# Tuning an antibody against an archaeal L7Ae-family protein

A loop glutamate stands out on this target, an archaeal protein of the ribosomal L7Ae/L30e/S12e/Gadd45 family. The starting antibody Fv surrounds it with two tyrosines, an arginine, a lysine and an aspartate.

Target: MPKNQIDSVSGEIKKLLKSKRLIIGTQRTLKGLKEGKLQRVYVSSNCPASVRQDIAHYVRIHPVEIVEMEQPNEDVGVLCKKPFLISVLGLLKEGTA

Starting Fv: VH: EVQLQESGPSLVKPSQTLSLTCSVTGDLVMVYAWSWIRKFPGNKLEYMGYIRVGDITYYHPSLKSRISITRDTSKNQYYLQLNSVTTEDTATYYCARDTGLYWGQGTSVTVSS VL: DIVLTQSPATLSVTPGDSVSLSCRASQSIRSYLHWYQQKSHESPRLLIKYASQSLSGIPSRFSGSGSGTDFTLSINSVETEDFGMYFCQQRYSEPKTFGGGTKLEIK

Structure prediction before any mutation:
Amino acid sequence: MPKNQIDSVSGEIKKLLKSKRLIIGTQRTLKGLKEGKLQRVYVSSNCPASVRQDIAHYVRIHPVEIVEMEQPNEDVGVLCKKPFLISVLGLLKEGTA
Amino acid sequence: EVQLQESGPSLVKPSQTLSLTCSVTGDLVMVYAWSWIRKFPGNKLEYMGYIRVGDITYYHPSLKSRISITRDTSKNQYYLQLNSVTTEDTATYYCARDTGLYWGQGTSVTVSS
Amino acid sequence: DIVLTQSPATLSVTPGDSVSLSCRASQSIRSYLHWYQQKSHESPRLLIKYASQSLSGIPSRFSGSGSGTDFTLSINSVETEDFGMYFCQQRYSEPKTFGGGTKLEIK
């Protein structure tokens, strides 16, 4: 991949795909967020407003870092090597697996 | 409502360090990515860099040797430090949430003897 | 660095006219382009994200189109509050860069 497209977030996601700590998908990520299991949440640039509001709600109660990706959900799907759109990813806290 | 406000000196002498503070309300600095942008006389905008989760930073290559962006999550603030300024650093400086959706009102900084 | 060239530099119009502002990238940026408005003594205001995505609170008379290297901001029936500067910004490759701007002024 050409380095002039470097986005440190996409590189971070590529490394995390090899771990068992990356949760893929909105429902699973929201569940992990409600349960306090997440260290970080990633949102696509076109993540639906209702989903963003839900994430922001839980994050204000239990602060969790939010990474706003430049990529739309179709490009996040490609990044994660999945055939479907991905609007939200979650990173499990270390030691919760 | 998310609000950002820049603060710092309006006049800095050449060779000194420009230090600016962005105070954020309505969002948490620890949660999002935050950037500094400046507008030169003549309406040219320059993206200077950002700080995000994990204190990870990005700096414009032309500024890399003299810029530092830091944050204090307990004060809900983040900061710009620009060393060794010259008159070419005269600009209006903006803090912003890095998506571009929320900006501060801007602070005018003149670098002059 | 990716250079964004905006044209025209100045566009003089009468309220009610419909106009198009151009942003051309020195290489493909796909759809990773934002449009901002900046009026005198105000901060930039995001109008369109990622070439064509609308934003809550932005009048529907603003729309964006294009991909690759050629992008257009369209304003249908310009209103008096629309006069000011318009900037494009690419977010495809770091450093993120802005165009030189188009001044929209009253004829």

The structures come from models, and every effect on binding is predicted from them, not measured. Numbering is sequential along each chain. Heavy and light residues belong to the antibody, and each candidate is built on and compared with the running best.

## Candidate 1

Heavy M30 rests against target P63, heavy R97 forms a salt bridge with target E68, and light E94 grazes target I6. Which direction does binding move with heavy M30V + heavy R97P + light E94Q?

Result: Nowhere; the prediction stays flat, and the starting design stands. The bridge disappears and the P63 contact fades, while light Q94 hydrogen-bonds to the I6 backbone. Gains and losses may cancel.

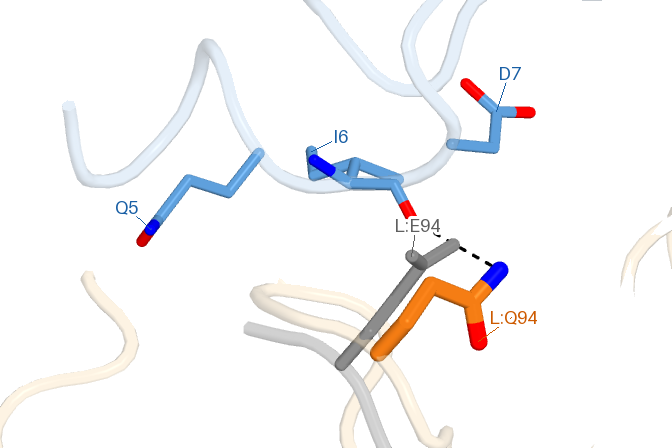
Light E94Q beside target Q5, I6 and D7, with the old side chain gray, the new one orange and target residues blue. These views use one predicted model apiece and draw its polar contacts as dashes; the text follows the consensus of the predictions, so the two can differ.

## Candidate 2

Heavy D98 sits near target E70, another negative charge. Would heavy D98Q hurt the binder's grip?

Result: No, it is predicted to improve it, and this becomes the running best. Glutamine only brushes target E68 and E70, so the likely benefit is relief from repulsion.

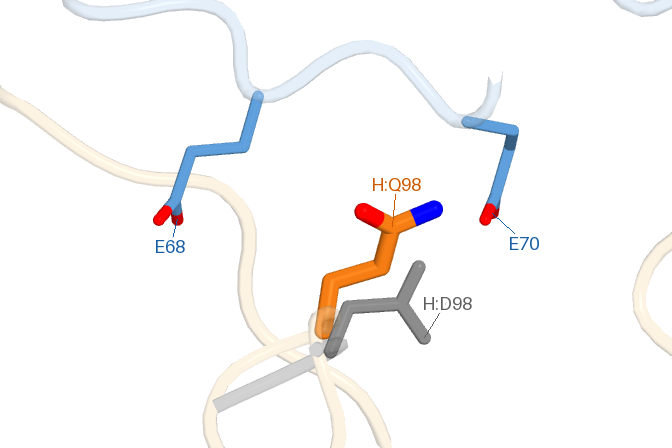
Heavy D98Q with target E68 and E70.

## Candidate 3

Heavy Y32 lies against target I66 and E68. Is heavy Y32E worth making?

Result: Probably not; binding is predicted to fall. The pose shifts, the glutamate meets target V67, and neighbors lose contacts with target V59 and P63. An acid probably replaces the ring poorly so near E68.

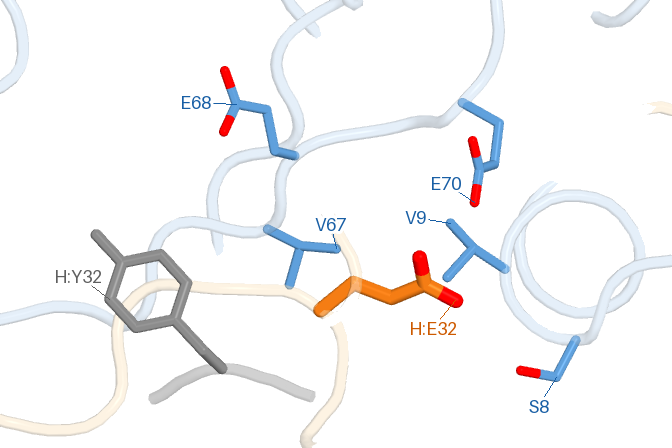
Heavy Y32E with target V67, E68 and E70, the old binder overlaid on the new pose.

## Candidate 4

Light Q27 grazes target N4. Light Y32 and Y50 flank target E70, hydrogen-bonding to target D75 and E70 respectively. Which way does binding move with light Q27D + Y32E + Y50W?

Result: Sharply downward in the prediction. The model cannot place the antibody reliably, so contacts offer no explanation. Added negative charge near an acidic patch is one suspect.

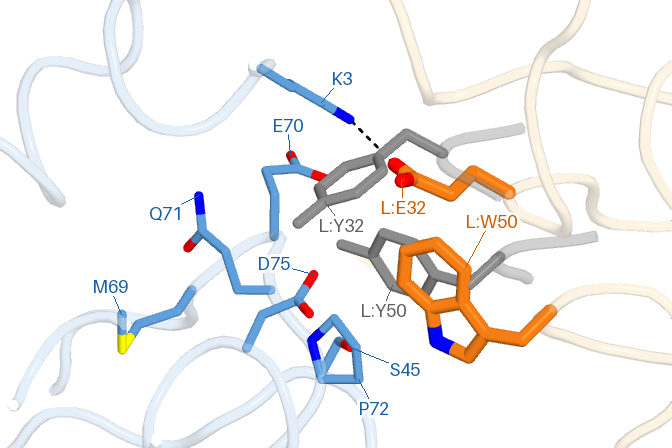
Light Y50W + Y32E with target S45, E70 and D75.

## Candidate 5

Heavy V31 nestles against target V59 and I66, sharing a backbone hydrogen bond with I66. Would heavy V31F hurt the grip?

Result: Yes, predicted binding weakens. The backbone bond survives and the ring reaches target V59, R60 and V64, but heavy L28 and M30 lose target P63. The extra bulk may displace the loop.

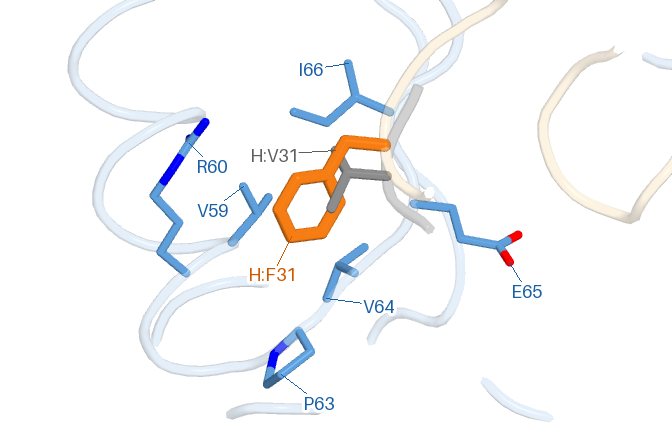
Heavy V31F among target V59, R60, P63, V64 and I66.

## Candidate 6

Heavy R52 forms salt bridges with target E12 and E65, close to target R40. Is heavy R52K worth trying?

Result: Probably not; a large drop in binding is predicted. Lysine keeps the charge but loses both bridges, only skimming E65. Arginine's longer reach and forked tip seem necessary to span both acids.

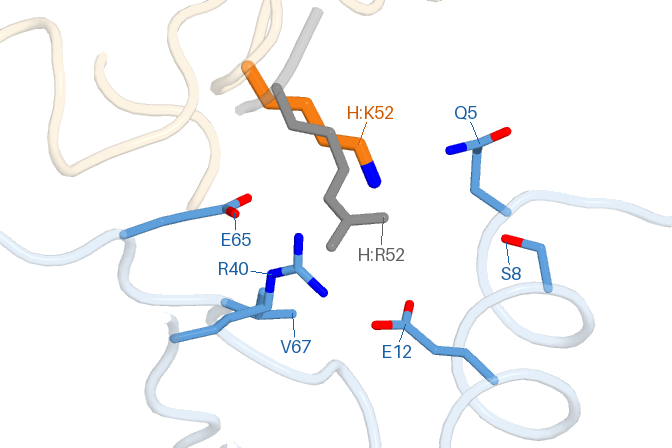
Heavy R52K with target E12, R40 and E65.

## Candidate 7

Heavy L28 leans on target P63. Where does binding go with heavy L28R?

Result: Nowhere, according to the model. Arginine keeps the P63 contact, probably because its hydrocarbon stem can stand in for leucine.

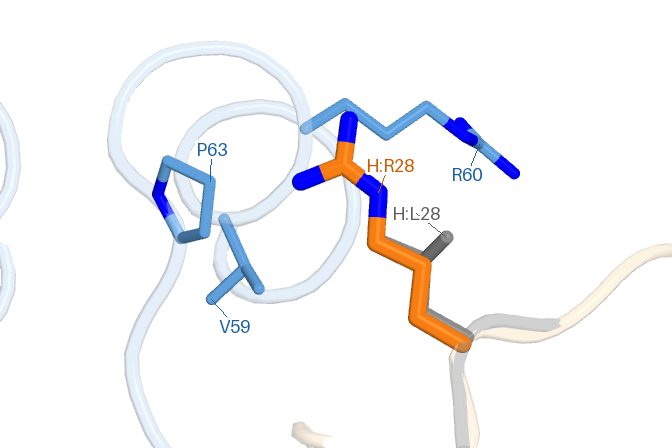
Heavy L28R near target V59, R60 and P63.

## Candidate 8

Heavy Y32 still covers target I66 and E68. Would heavy Y32R hurt the grip?

Result: Yes, weaker binding is expected. The arginine bridges to E68, but heavy R97 loses its own bridge there and heavy V31 loses packing against I66. With both charges faring poorly, the ring's packing appears to matter more.

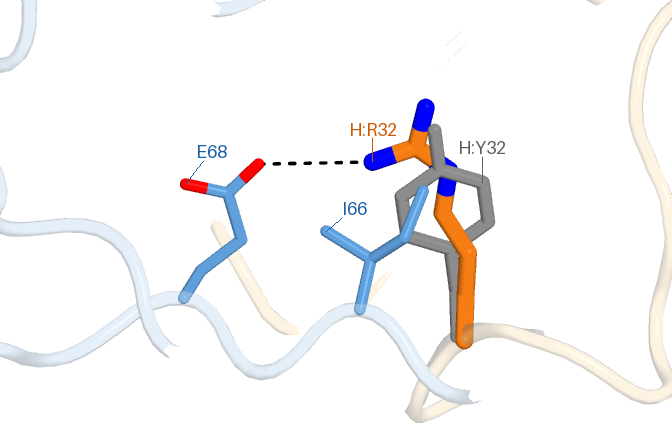
Heavy Y32R with target I66 and E68.

## Candidate 9

Light Y50 contacts target S45 and hydrogen-bonds to target E70. Is light Y50V worthwhile?

Result: Probably, yes. A gain in binding is predicted, making this the running best. Valine makes only faint contacts, but light Q53 gains a hydrogen bond to S45 and light Y32 reaches target I6. A smaller side chain may let its neighbors settle.

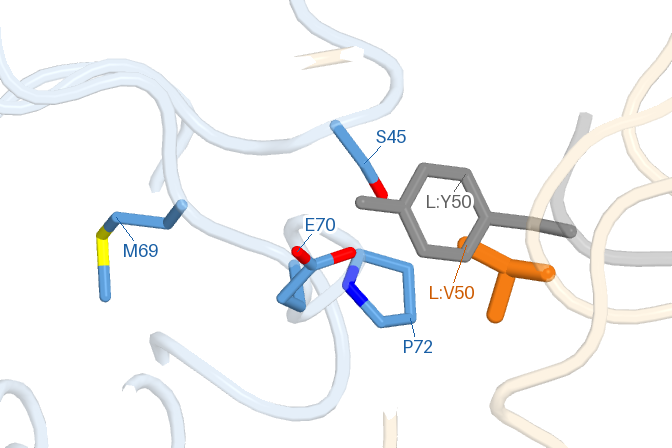
Light Y50V with target S45, E70 and P72.

## Candidate 10

Heavy R97 pairs with target E68, light S93 grazes target N4, and light K96 skims target Q5 and E70. Which direction does binding take with heavy R97I + light S93N + light K96T?

Result: Steeply downward in the model. Light N93 hydrogen-bonds to N4, but the other two positions lose contact. Removing two positive charges from an acidic surface may be costly, though candidate 1 lost heavy R97 without a net penalty.

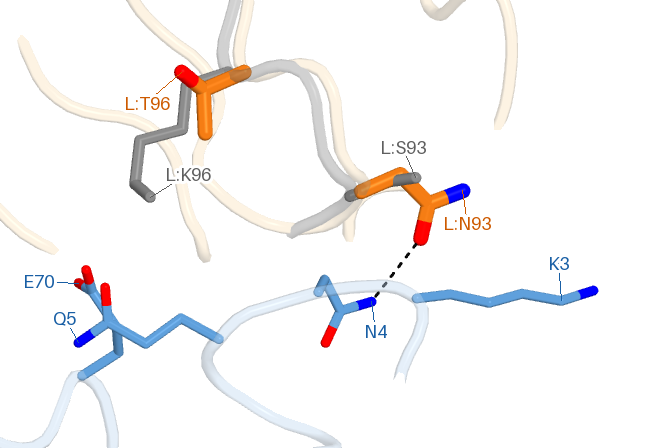
Light S93N + K96T with target N4, Q5 and E70.

## Candidate 11

Light Q53 hydrogen-bonds to target S45 and touches target N46. Would light Q53W hurt the grip?

Result: No, predicted binding holds steady. Tryptophan keeps only the N46 contact, which suggests the hydrogen bond is replaceable.

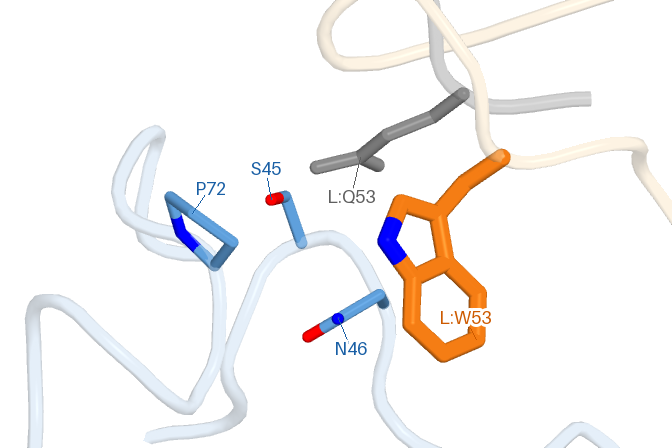
Light Q53W beside target S45 and N46.

## Candidate 12

Light R30 currently makes only marginal contact with target D75. Is light R30Y worth it?

Result: Not for binding; no change is expected. Tyrosine hydrogen-bonds to the backbone of target M1, perhaps trading one minor contact for another.

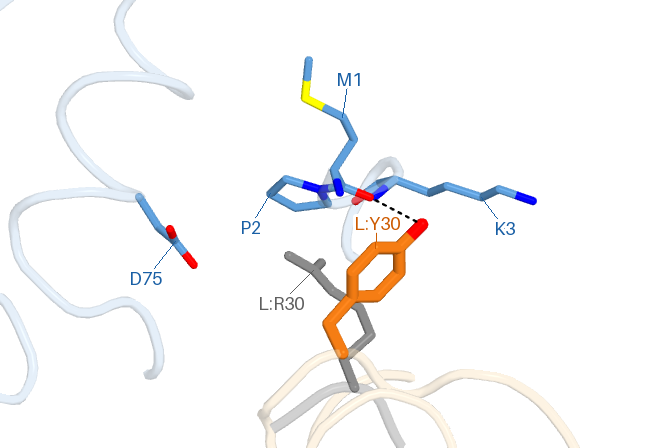
Light R30Y with target M1 and D75.

## Candidate 13

Heavy V31 and Y32 together cover target V59, I66 and E68, while light Y92 has a backbone hydrogen bond to target N4. How does binding move with heavy V31I + heavy Y32K + light Y92F?

Result: Downward, the model predicts. Heavy I31 keeps its backbone bond but packs against target V64 and E65 instead. Heavy K32 retains only I66, and light F92 just grazes target Q5. Disturbed heavy-chain packing would fit the earlier results.

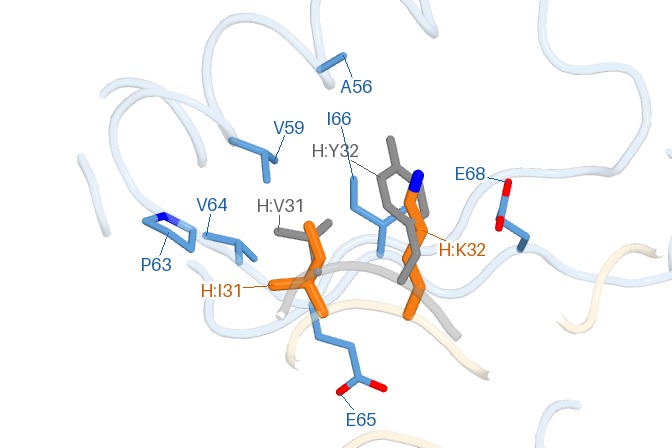
Heavy V31I + Y32K with target V59, V64, E65, I66 and E68.

## Candidate 14

Light Y92 still has its backbone bond to target N4. Would light Y92F alone hurt the grip?

Result: No, binding is expected to hold, although only faint contacts with target N4, Q5 and I6 remain. This points to the heavy substitutions as the problem in candidate 13.

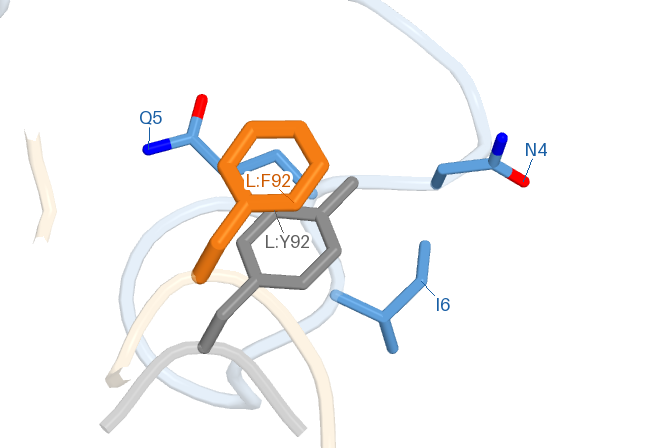
Light Y92F beside target N4, Q5 and I6.

## Candidate 15

Light Q53 still meets target S45 and N46. Is light Q53F worth making?

Result: Not for binding, which is predicted to stay level. Phenylalanine rests on N46 while light K49 picks up S45. This position seems tolerant of rings.

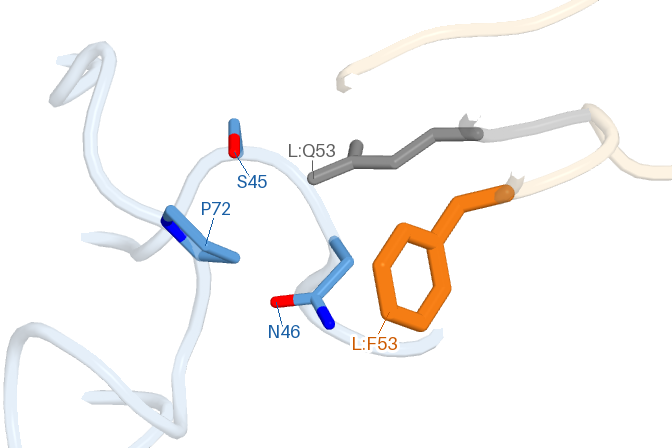
Light Q53F beside target S45 and N46.

## Candidate 16

Heavy L28 touches target P63, light Y32 covers target I6, E70 and Q71, and light E94 meets target K3 and N4. Where does binding go with heavy L28N + light Y32W + light E94T?

Result: Far downward in the prediction. Light W32 adds a hydrogen bond to target D75 and light T94 a backbone bond to N4, but heavy N28 and M30 both leave P63. That loss may outweigh the gains, though no substitution is isolated.

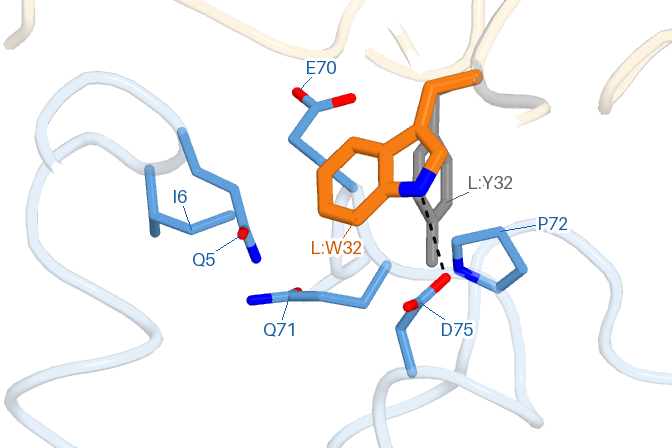
Light Y32W with target E70, Q71, P72 and D75, the old binder overlaid on the new pose.

## Candidate 17

Heavy T99 lies against target E68, while heavy G54 and L101 have no lasting target contact. Would heavy G54K + T99N + L101E hurt the grip?

Result: No, predicted binding improves, giving a new running best. Heavy N99 hydrogen-bonds to E68 and heavy E101 forms a salt bridge with target R52. These plausibly outweigh placing heavy K54 near the positive target R40, but individual credit cannot be assigned.

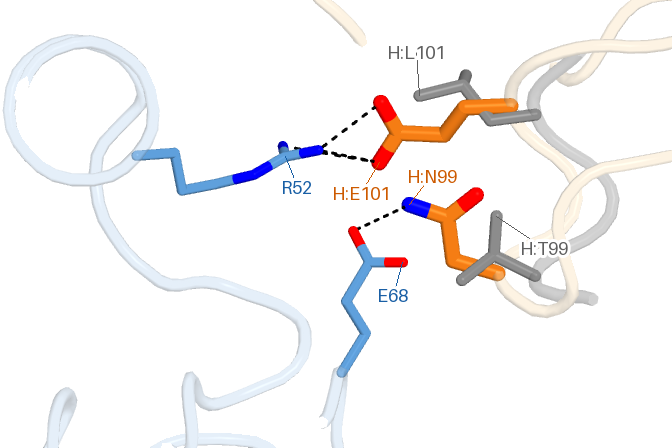
Heavy T99N + L101E with target R52 and E68.

## What this target wants

Candidate 17 is the best overall, carrying heavy G54K + D98Q + T99N + L101E and light Y50V. It is predicted to bind far better than the start, with a confidently modelled interface.

Final Fv: VH: EVQLQESGPSLVKPSQTLSLTCSVTGDLVMVYAWSWIRKFPGNKLEYMGYIRVKDITYYHPSLKSRISITRDTSKNQYYLQLNSVTTEDTATYYCARQNGEYWGQGTSVTVSS VL: DIVLTQSPATLSVTPGDSVSLSCRASQSIRSYLHWYQQKSHESPRLLIKVASQSLSGIPSRFSGSGSGTDFTLSINSVETEDFGMYFCQQRYSEPKTFGGGTKLEIK

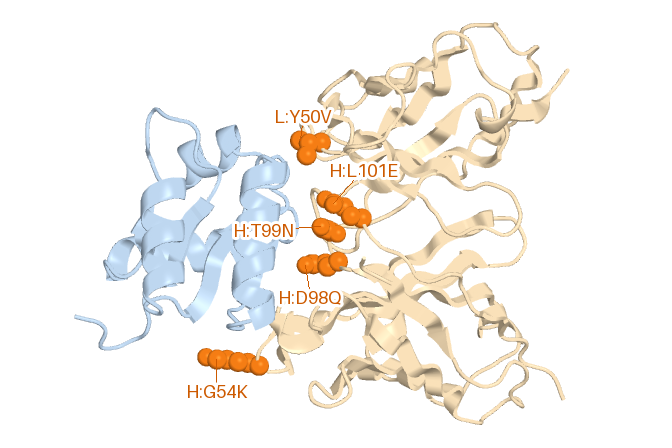
The final complex, with the target pale blue, the binder pale orange and changed side chains as orange spheres.

The predictions favor matching the target's acids with positive or neutral partners: arginine at heavy 52 for E12 and E65, heavy R97 for E68, and light R91 and K96 for E70, with uncharged glutamine at heavy 98. Heavy N99 and E101, favored as part of a group, add a hydrogen bond to target E68 and a salt bridge to target R52.

Around target V59, P63 and I66, they favor compact valine at heavy 31, tyrosine at heavy 32 and nonpolar contact from heavy 28 and 30. On the light chain, they favor valine at 50 and, less certainly, keeping tyrosine at 32. Light 30, 53 and 92 tolerate the aromatic substitutions tried.

They argue against an acid beside target E70, a charge at heavy 32, extra bulk at heavy 31, and lysine at heavy 52.